Target, pyocin immunity protein: MNAATIDDLVKSLGRTYPEMIASGMYLPGGPPKGIFEDSDTVAVSPEPGIELGFWASSQRFEMLFISLLESFQGESIYKGSLPYQLEKRMDQGWIRSRYGEPLESRAPFKMPIRGMTGGWDIYRLPSIPKGTKAVFKYNAEMKVEDVVFELNERSHA

Starting minibinder: MTAAERMIQRDGEEAREMPELDIQLFLHDLRRMPVPEEDKAAHQVLIETVRRVLRAAIREDDRRR

Predicted starting complex, target first:
Amino acid sequence: MNAATIDDLVKSLGRTYPEMIASGMYLPGGPPKGIFEDSDTVAVSPEPGIELGFWASSQRFEMLFISLLESFQGESIYKGSLPYQLEKRMDQGWIRSRYGEPLESRAPFKMPIRGMTGGWDIYRLPSIPKGTKAVFKYNAEMKVEDVVFELNERSHA
Amino acid sequence: MTAAERMIQRDGEEAREMPELDIQLFLHDLRRMPVPEEDKAAHQVLIETVRRVLRAAIREDDRRR
Repeated sequence: MNAATIDDLVKSLGRTYPEMIASGMYLPGGPPKGIFEDSDTVAVSPEPGIELGFWASSQRFEMLFISLLESFQGESIYKGSLPYQLEKRMDQGWIRSRYGEPLESRAPFKMPIRGMTGGWDIYRLPSIPKGTKAVFKYNAEMKVEDVVFELNERSHA
Repeated sequence: MTAAERMIQRDGEEAREMPELDIQLFLHDLRRMPVPEEDKAAHQVLIETVRRVLRAAIREDDRRR
């Protein structure tokens, strides 16, 4: 994949898997699968370091995960180009100096199994679709290990 | 009780205290984690436990509609 394909995926958030296929998107490894037949969330990974997350019930595309650093030894990472002037090696300092105060943030915390993480920052980047947020997930050294694009709107209250 | 089974019980309980985004990020990590064959069954049970926590969070949001 490249920056243009990632941008196409970000713009597809909220569409269903059938709609995305019908529009001509190439998603090898689909349809999205869960670990169990009754999983609430299902996923497809069309390329190493890229994962598309869907709600099983609606088949809607809800989250795009882009892995930039190995979180686990031997894990595949995304090696292609990134849209929105993002770089493959970023840290919290670079992110915050470029985009200012995050909309939401999570301080470093201990995650089960993983151990210490660097938390995350959420932004509405200038070039992403209006209904979408970017999540920068940090490791314990405050380097961006994943960029996640998700819909701005959670479930309506 | 094995070390893996103890980890499942402890980590499943800790996941119940997490915000929804943290749960989704945790599930993403679990799906990508390389797991030795001997631990795969326990790993799948952990994922199912965390998935059920996420499902409860979804139902809570739906009740607000």

All structures and binding outcomes described here were predicted by computation, and none was measured experimentally.

The first variant, His28Phe, replaced a histidine in binder helix 2 that rested against target Glu51 and Phe65. When this swap was introduced, predicted binding was essentially unchanged, and the starting design remained the incumbent, the best design so far and the parent of the next variant. Phenylalanine kept the same neighbours, suggesting that either ring could fill this space.

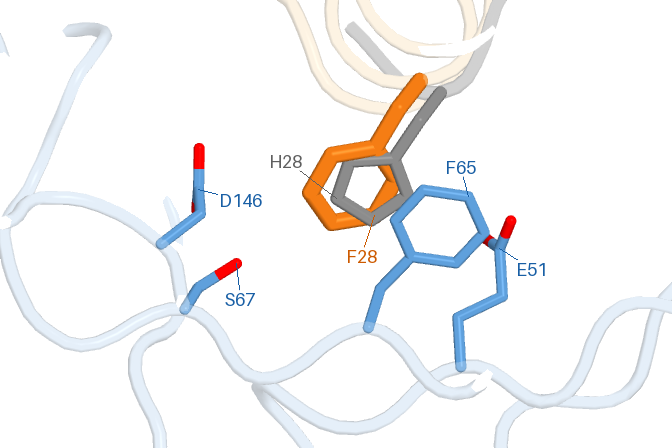
His28Phe beside target Glu51 and Phe65, with the old side chain in gray, the new one in orange and target residues in blue. Here and below, any dashes link polar atoms that lie close in one sampled model; the description keeps to bonds found in a majority of the models.

Arg31Lys changed a helix 2 residue that formed a salt bridge with target Glu51. Following the swap, the binder was predicted to bind about as strongly as before. Lysine preserved the bridge and also touched target Ile35, so either positive side chain appeared adequate.

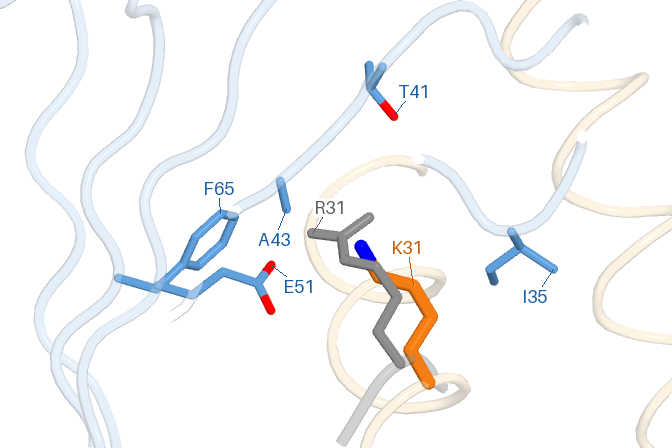
Arg31Lys with target Ile35, Thr41, Ala43, Glu51 and Phe65.

In helix 3, Leu46Met replaced a leucine lying against target Ile113. The variant was computed to be on par with the incumbent. Methionine met the same isoleucine, as might be expected of an exchange between nonpolar side chains of similar size.

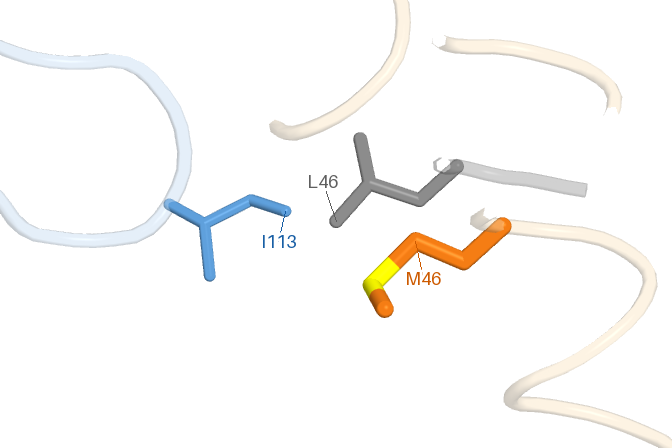
Leu46Met near target Ile113, with the old binder superimposed on the new pose.

Asp22Val+Leu30Lys altered two positions in helix 2. Asp22 had formed a salt bridge with target Arg106, hydrogen-bonded to Trp120 and touched Phe109, whereas Leu30 only grazed target Ile113. Together the swaps made predicted binding worse. The variant could not be placed reliably on the target, leaving its contacts unknown. Valine cannot supply the polar interactions of aspartate, and lysine may have been a poor neighbour for isoleucine, but neither swap was tested alone.

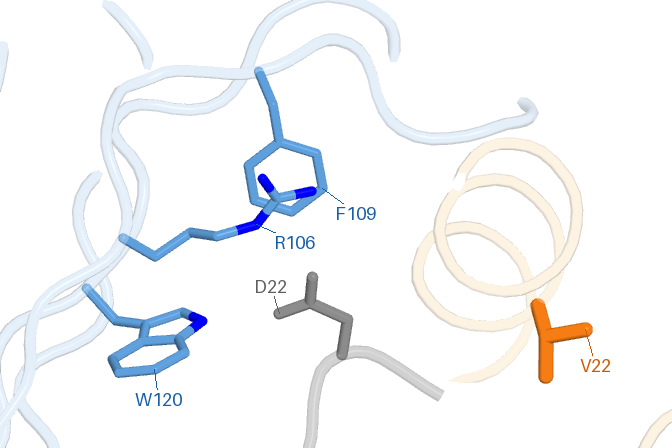
Asp22Val with target Arg106, Phe109 and Trp120, the variant overlaid on the earlier design's pose.

Met33Lys fell in the loop after helix 2, where methionine contacted target Phe72 and Ile113. With lysine introduced, modelled binding stayed much the same. Both contacts persisted, probably because the hydrocarbon stem of lysine can stand in for methionine.

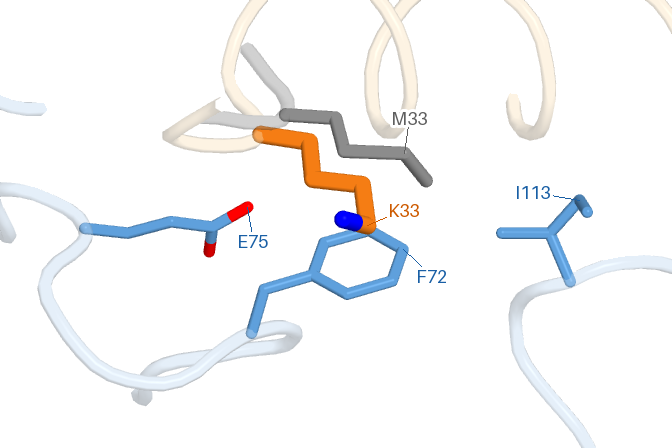
Met33Lys with target Phe72, Glu75 and Ile113.

Asp61Leu replaced a residue late in helix 3 that just brushed target His156. After this swap, the binder was expected to hold the target about as well as before. Leucine found no lasting partner on the target, so the added hydrophobic surface apparently went unused.

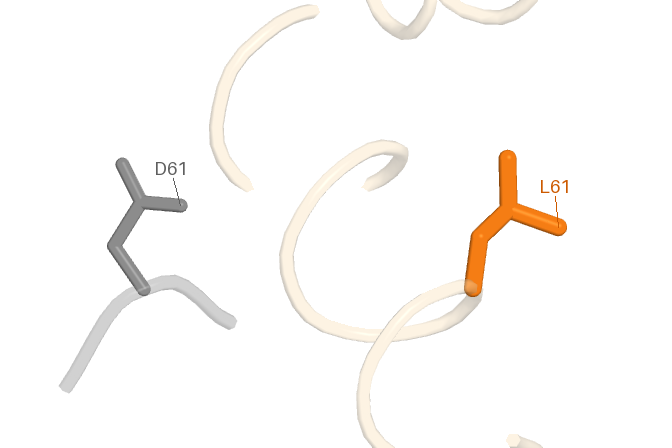
Asp61Leu, with the old binder superimposed on the new pose and no target residue near enough to draw.

Arg32Asn removed a helix 2 arginine that formed salt bridges with target Glu75 and Asp146, hydrogen-bonded to Ser67 and lay near the like-charged Lys137. Predicted affinity was comparable to the incumbent's. Asparagine stayed against target Glu75 and hydrogen-bonded to Glu51. That bond, along with relief of the repulsion, may have offset the lost bridges.

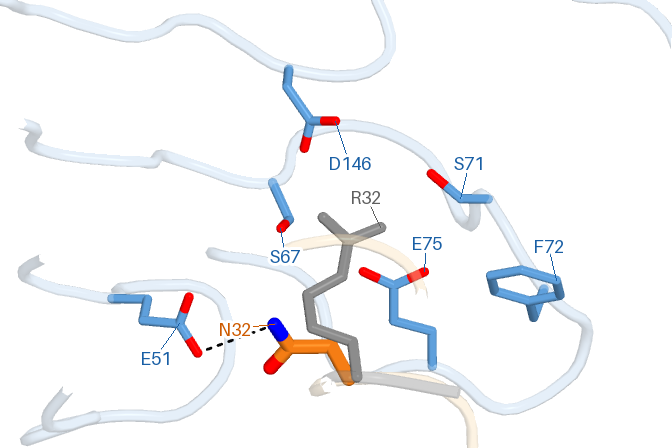
Arg32Asn with target Glu51, Ser67, Glu75 and Asp146.

Asp61Glu lengthened the helix 3 acid that skimmed target His156. The swap made no appreciable difference to predicted binding. Like leucine, glutamate made no persistent target contact, suggesting that the position contributed little in this background.

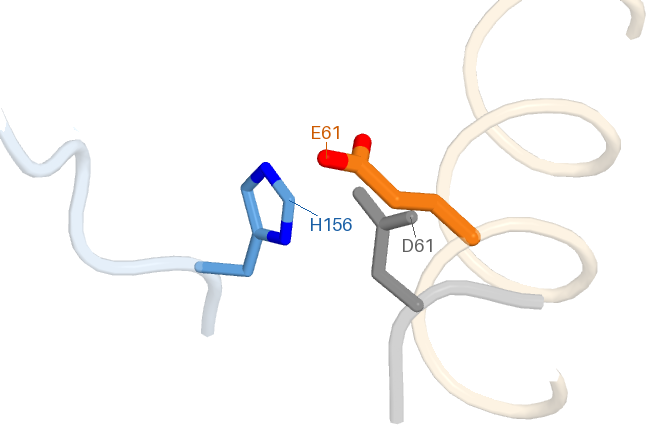
Asp61Glu near target His156, with the old binder overlaid on the new pose.

Arg64Leu changed a residue at the end of helix 3 that had no stable contact with the target. When it was introduced, computed binding remained about level. Leucine likewise stayed unengaged, and the loss of some contacts elsewhere, with target Pro112 and Ile113, carried no evident cost.

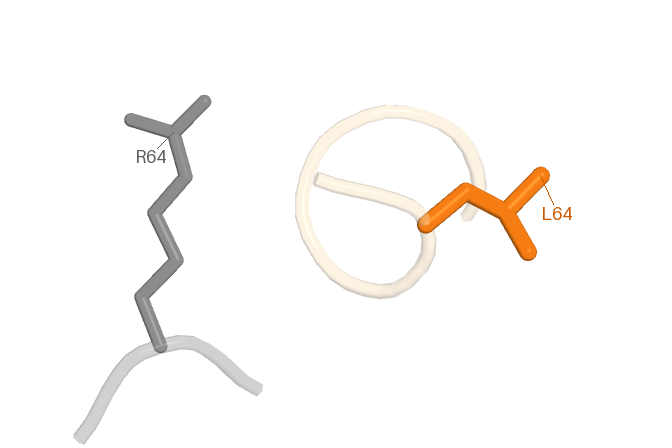
Arg64Leu, with the old binder superimposed on the new pose and no target residue within drawing range.

Asp62Ser removed a charge from another helix 3 position lacking a regular target partner. The resulting binder was predicted to bind as strongly as before. Serine did not engage the target either, which probably explained the tolerance. The starting design was still the incumbent.

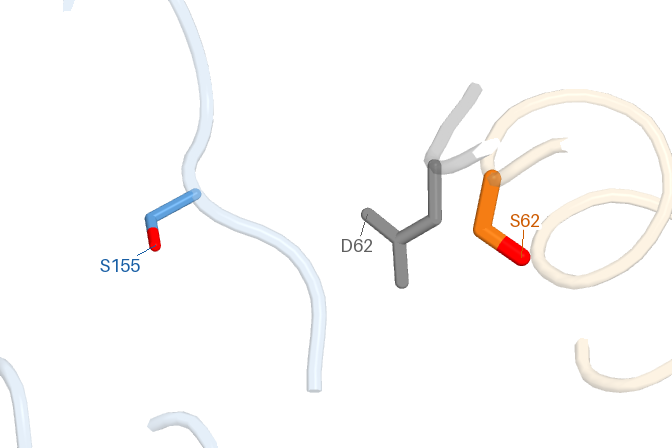
Asp62Ser with target Ser155.

Ile47Leu+Arg51Gln altered the middle of helix 3. Ile47 had touched target Ile35, while Arg51 lay along target Asp38, Ser39 and Asp40, forming salt bridges with both aspartates and a hydrogen bond to the Asp38 backbone. The variant was predicted to bind more tightly and became the incumbent. Leu47 reached target Phe36 as well as Ile35, and Gln51 retained only the contact with target Ser39. Better nonpolar packing may have outweighed the lost bridges, which often contribute little when exposed to water, although neither swap could be credited separately.

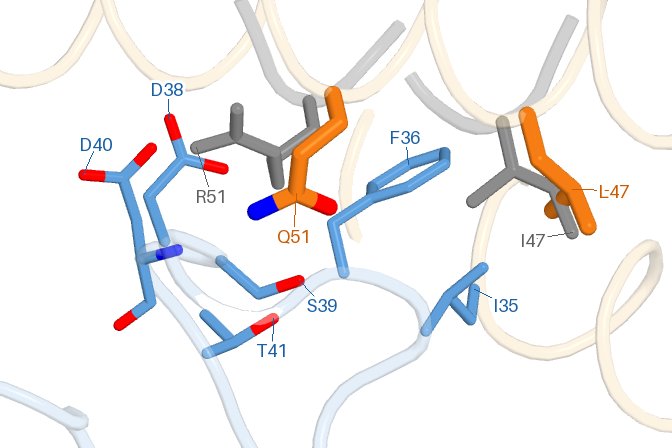
Ile47Leu+Arg51Gln with target Ile35, Phe36, Asp38, Ser39 and Asp40.

Glu20Ile replaced a glutamate early in helix 2 that, in the new incumbent, formed a salt bridge with target Arg154 and a hydrogen bond with His156. The swap made predicted binding better and was carried forward. Isoleucine made only glancing contact with target Arg154, while binder Arg32 came to rest on target Phe72. These contacts did not readily explain the gain.

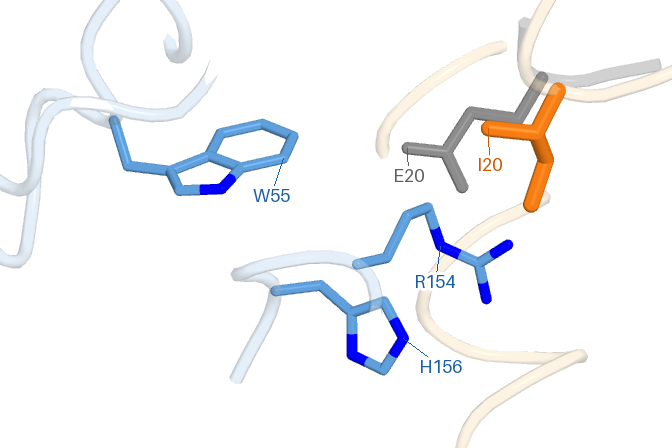
Glu20Ile with target Trp55, Arg154 and His156.

Arg55Asn shortened a helix 3 side chain that lay against target Asp40 and formed a salt bridge with it. When this swap was introduced, predicted binding improved greatly, and the variant became the incumbent. Asparagine hydrogen-bonded to the backbone of target Asp38 and Asp40 and nestled against Ser39 and Asp40. A compact amide gripping the main chain probably suited this loop better than a long, flexible cation paired with one of its acids.

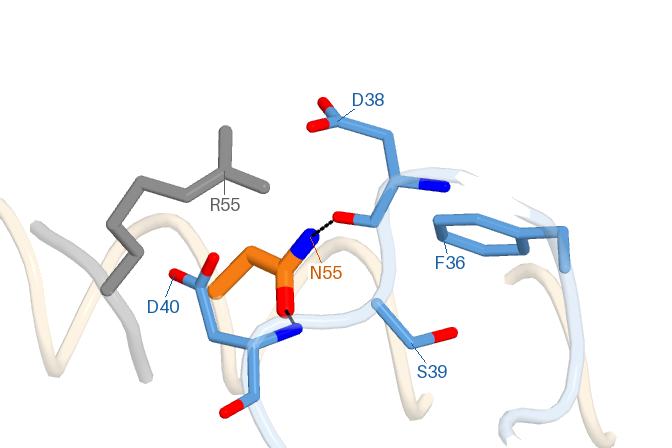
Arg55Asn with target Phe36, Asp38, Ser39 and Asp40.

Asn55Ala then reduced that backbone-bonded amide to a methyl group. Following the swap, the binder was predicted to bind more weakly, so Asn55 was retained. Alanine still touched target Asp40 but could not form the hydrogen bonds, and binder Arg32 also lost its bonds to target Ser67 and Ser76. This suggested that the benefit of asparagine depended on its amide, beyond the mere removal of arginine.

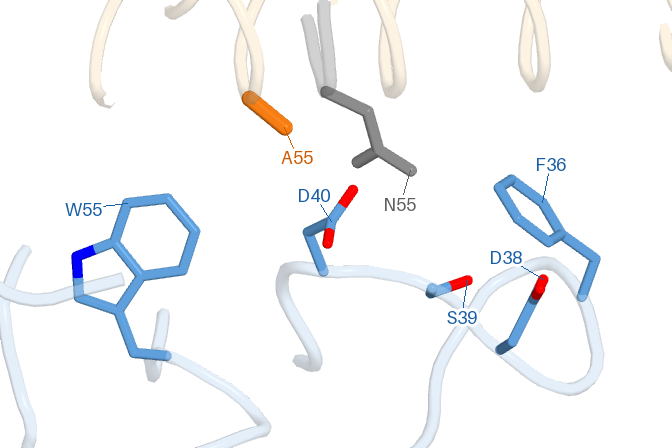
Asn55Ala with target Phe36, Asp38, Ser39, Asp40 and Trp55.

Phe26Val removed a helix 2 ring that spanned target Met111, Pro112 and Ile113. The variant was modelled as roughly equal to the incumbent and was not kept. Valine reached only target Met111, but binder Asp11 and Leu30 picked up contacts with target Pro112 and Ile113, respectively, perhaps compensating for the smaller side chain.

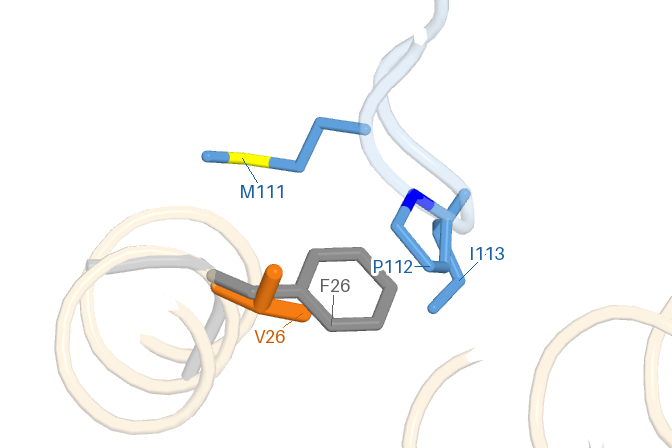
Phe26Val with target Met111, Pro112 and Ile113.

In helix 1, Asp11Thr replaced an aspartate that abutted target Ile113. The swap improved computed binding and joined the incumbent. Threonine settled against target Pro112, while binder Met7 and Leu30 gained contacts with target Ile113. This nonpolar loop plausibly preferred a neutral, methyl-bearing neighbour to a carboxylate, which is costly to shield from water.

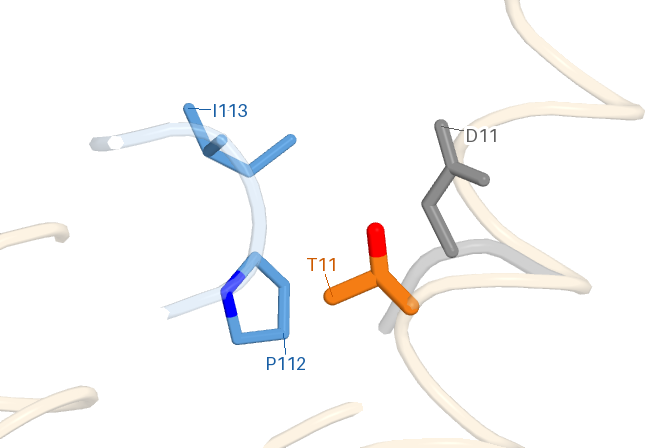
Asp11Thr with target Pro112 and Ile113.

Leu25Glu placed an acid in helix 2 where leucine had leaned on target Lys137. On its introduction, predicted binding weakened, and Leu25 was kept. Glutamate formed a salt bridge with target Lys137 but also sat near the negative charge of target Asp146, and binder Asp29 lost its own bridge to that lysine. The swap thus appeared to trade one ion pair for another while adding repulsion and giving up nonpolar surface.

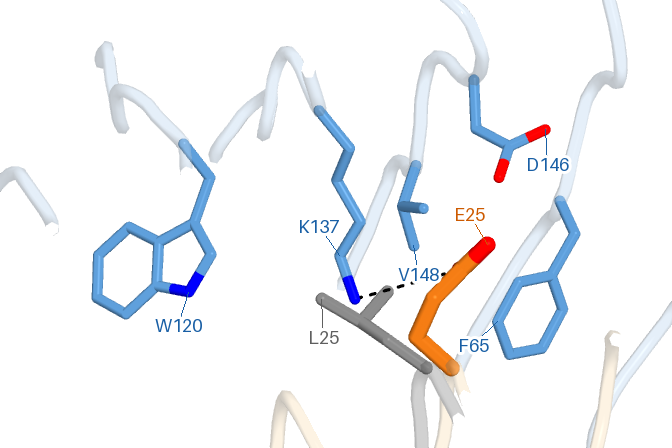
Leu25Glu with target Phe65, Trp120, Lys137, Asp146 and Val148.

Phe26Tyr added a hydroxyl to the helix 2 ring lying across target Met111, Pro112 and Ile113. Afterwards the binder was expected to bind about as strongly as before, and the incumbent stood. Tyrosine stayed on target Met111 and hydrogen-bonded to the Pro112 backbone but no longer touched Ile113. Together with the valine result, this suggested a tolerant position at which contact with target Met111 was the common feature.

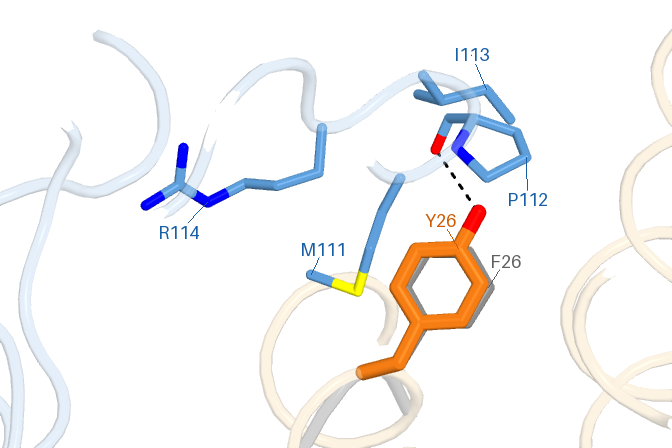
Phe26Tyr with target Met111, Pro112, Ile113 and Arg114.

Gln51Glu+Asn55Asp turned two helix 3 amides into acids. In the incumbent, Gln51 touched target Ile35, Phe36 and Ser39 and hydrogen-bonded to Thr41, while Asn55 bonded to the backbone of target Asp38 and Asp40. The variant was predicted to bind more loosely and was not carried forward. Glu51 kept only target Ile35 and Phe36. Asp55 held the backbone bond to target Asp40 but lost that to Asp38, and brought its charge close to the Asp40 carboxylate. Lost hydrogen bonds and repulsion from the acidic loop were the likely causes, though the share of each swap was unresolved.

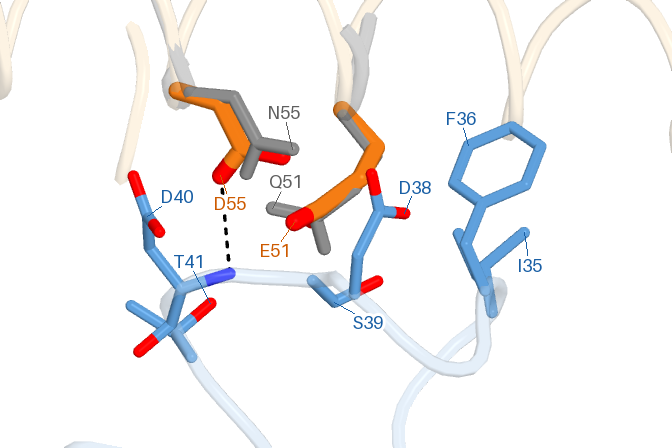
Gln51Glu+Asn55Asp with target Ile35, Phe36, Asp38, Ser39, Asp40 and Thr41.

The best design overall carried Asp11Thr+Glu20Ile+Ile47Leu+Arg51Gln+Arg55Asn. Its interface was modelled with confidence, and it was predicted to bind far better than the starting design.

Final sequence: MTAAERMIQRTGEEAREMPILDIQLFLHDLRRMPVPEEDKAAHQVLLETVQRVLNAAIREDDRRR

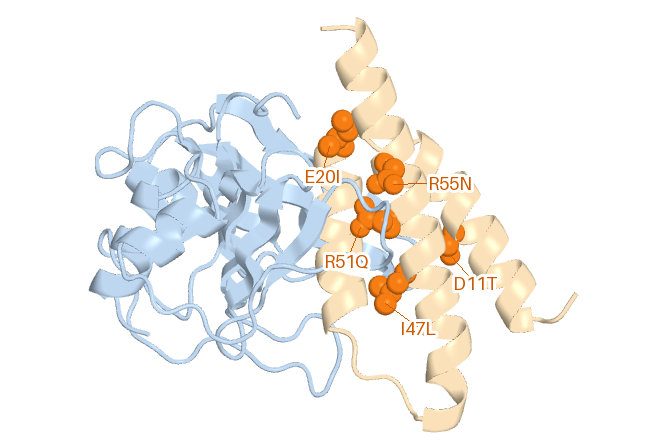
The whole final complex, with the target in pale blue, the binder in pale orange and side chains that differ from the start as orange spheres.

Taken together, the predictions favored neutral amides opposite the target segment from Ile35 to Thr41, despite its negative charge. The clearest preference was for asparagine at binder position 55, bonding to the target backbone. Leu47 and Gln51 were favored as a pair beside target Ile35 and Phe36. Threonine was preferred to aspartate at binder position 11, where it joined Met7, Phe26, Leu30, Met33 and Leu46 around target Pro112 and Ile113. Isoleucine was preferred to glutamate at position 20 for reasons that remained unclear.

Along helix 2, the favored design kept a nonpolar Leu25 against target Lys137 and complementary charges around it: binder Asp22 with target Arg106, binder Asp29 with target Arg114 and Lys137, and binder Arg31 with target Glu51. The swaps tried at binder positions 26, 28, 31, 32, 33, 46, 61, 62 and 64 made little predicted difference. The predictions argued against alanine at 55, acids at 51 and 55 together, glutamate at 25, and the combination Asp22Val+Leu30Lys.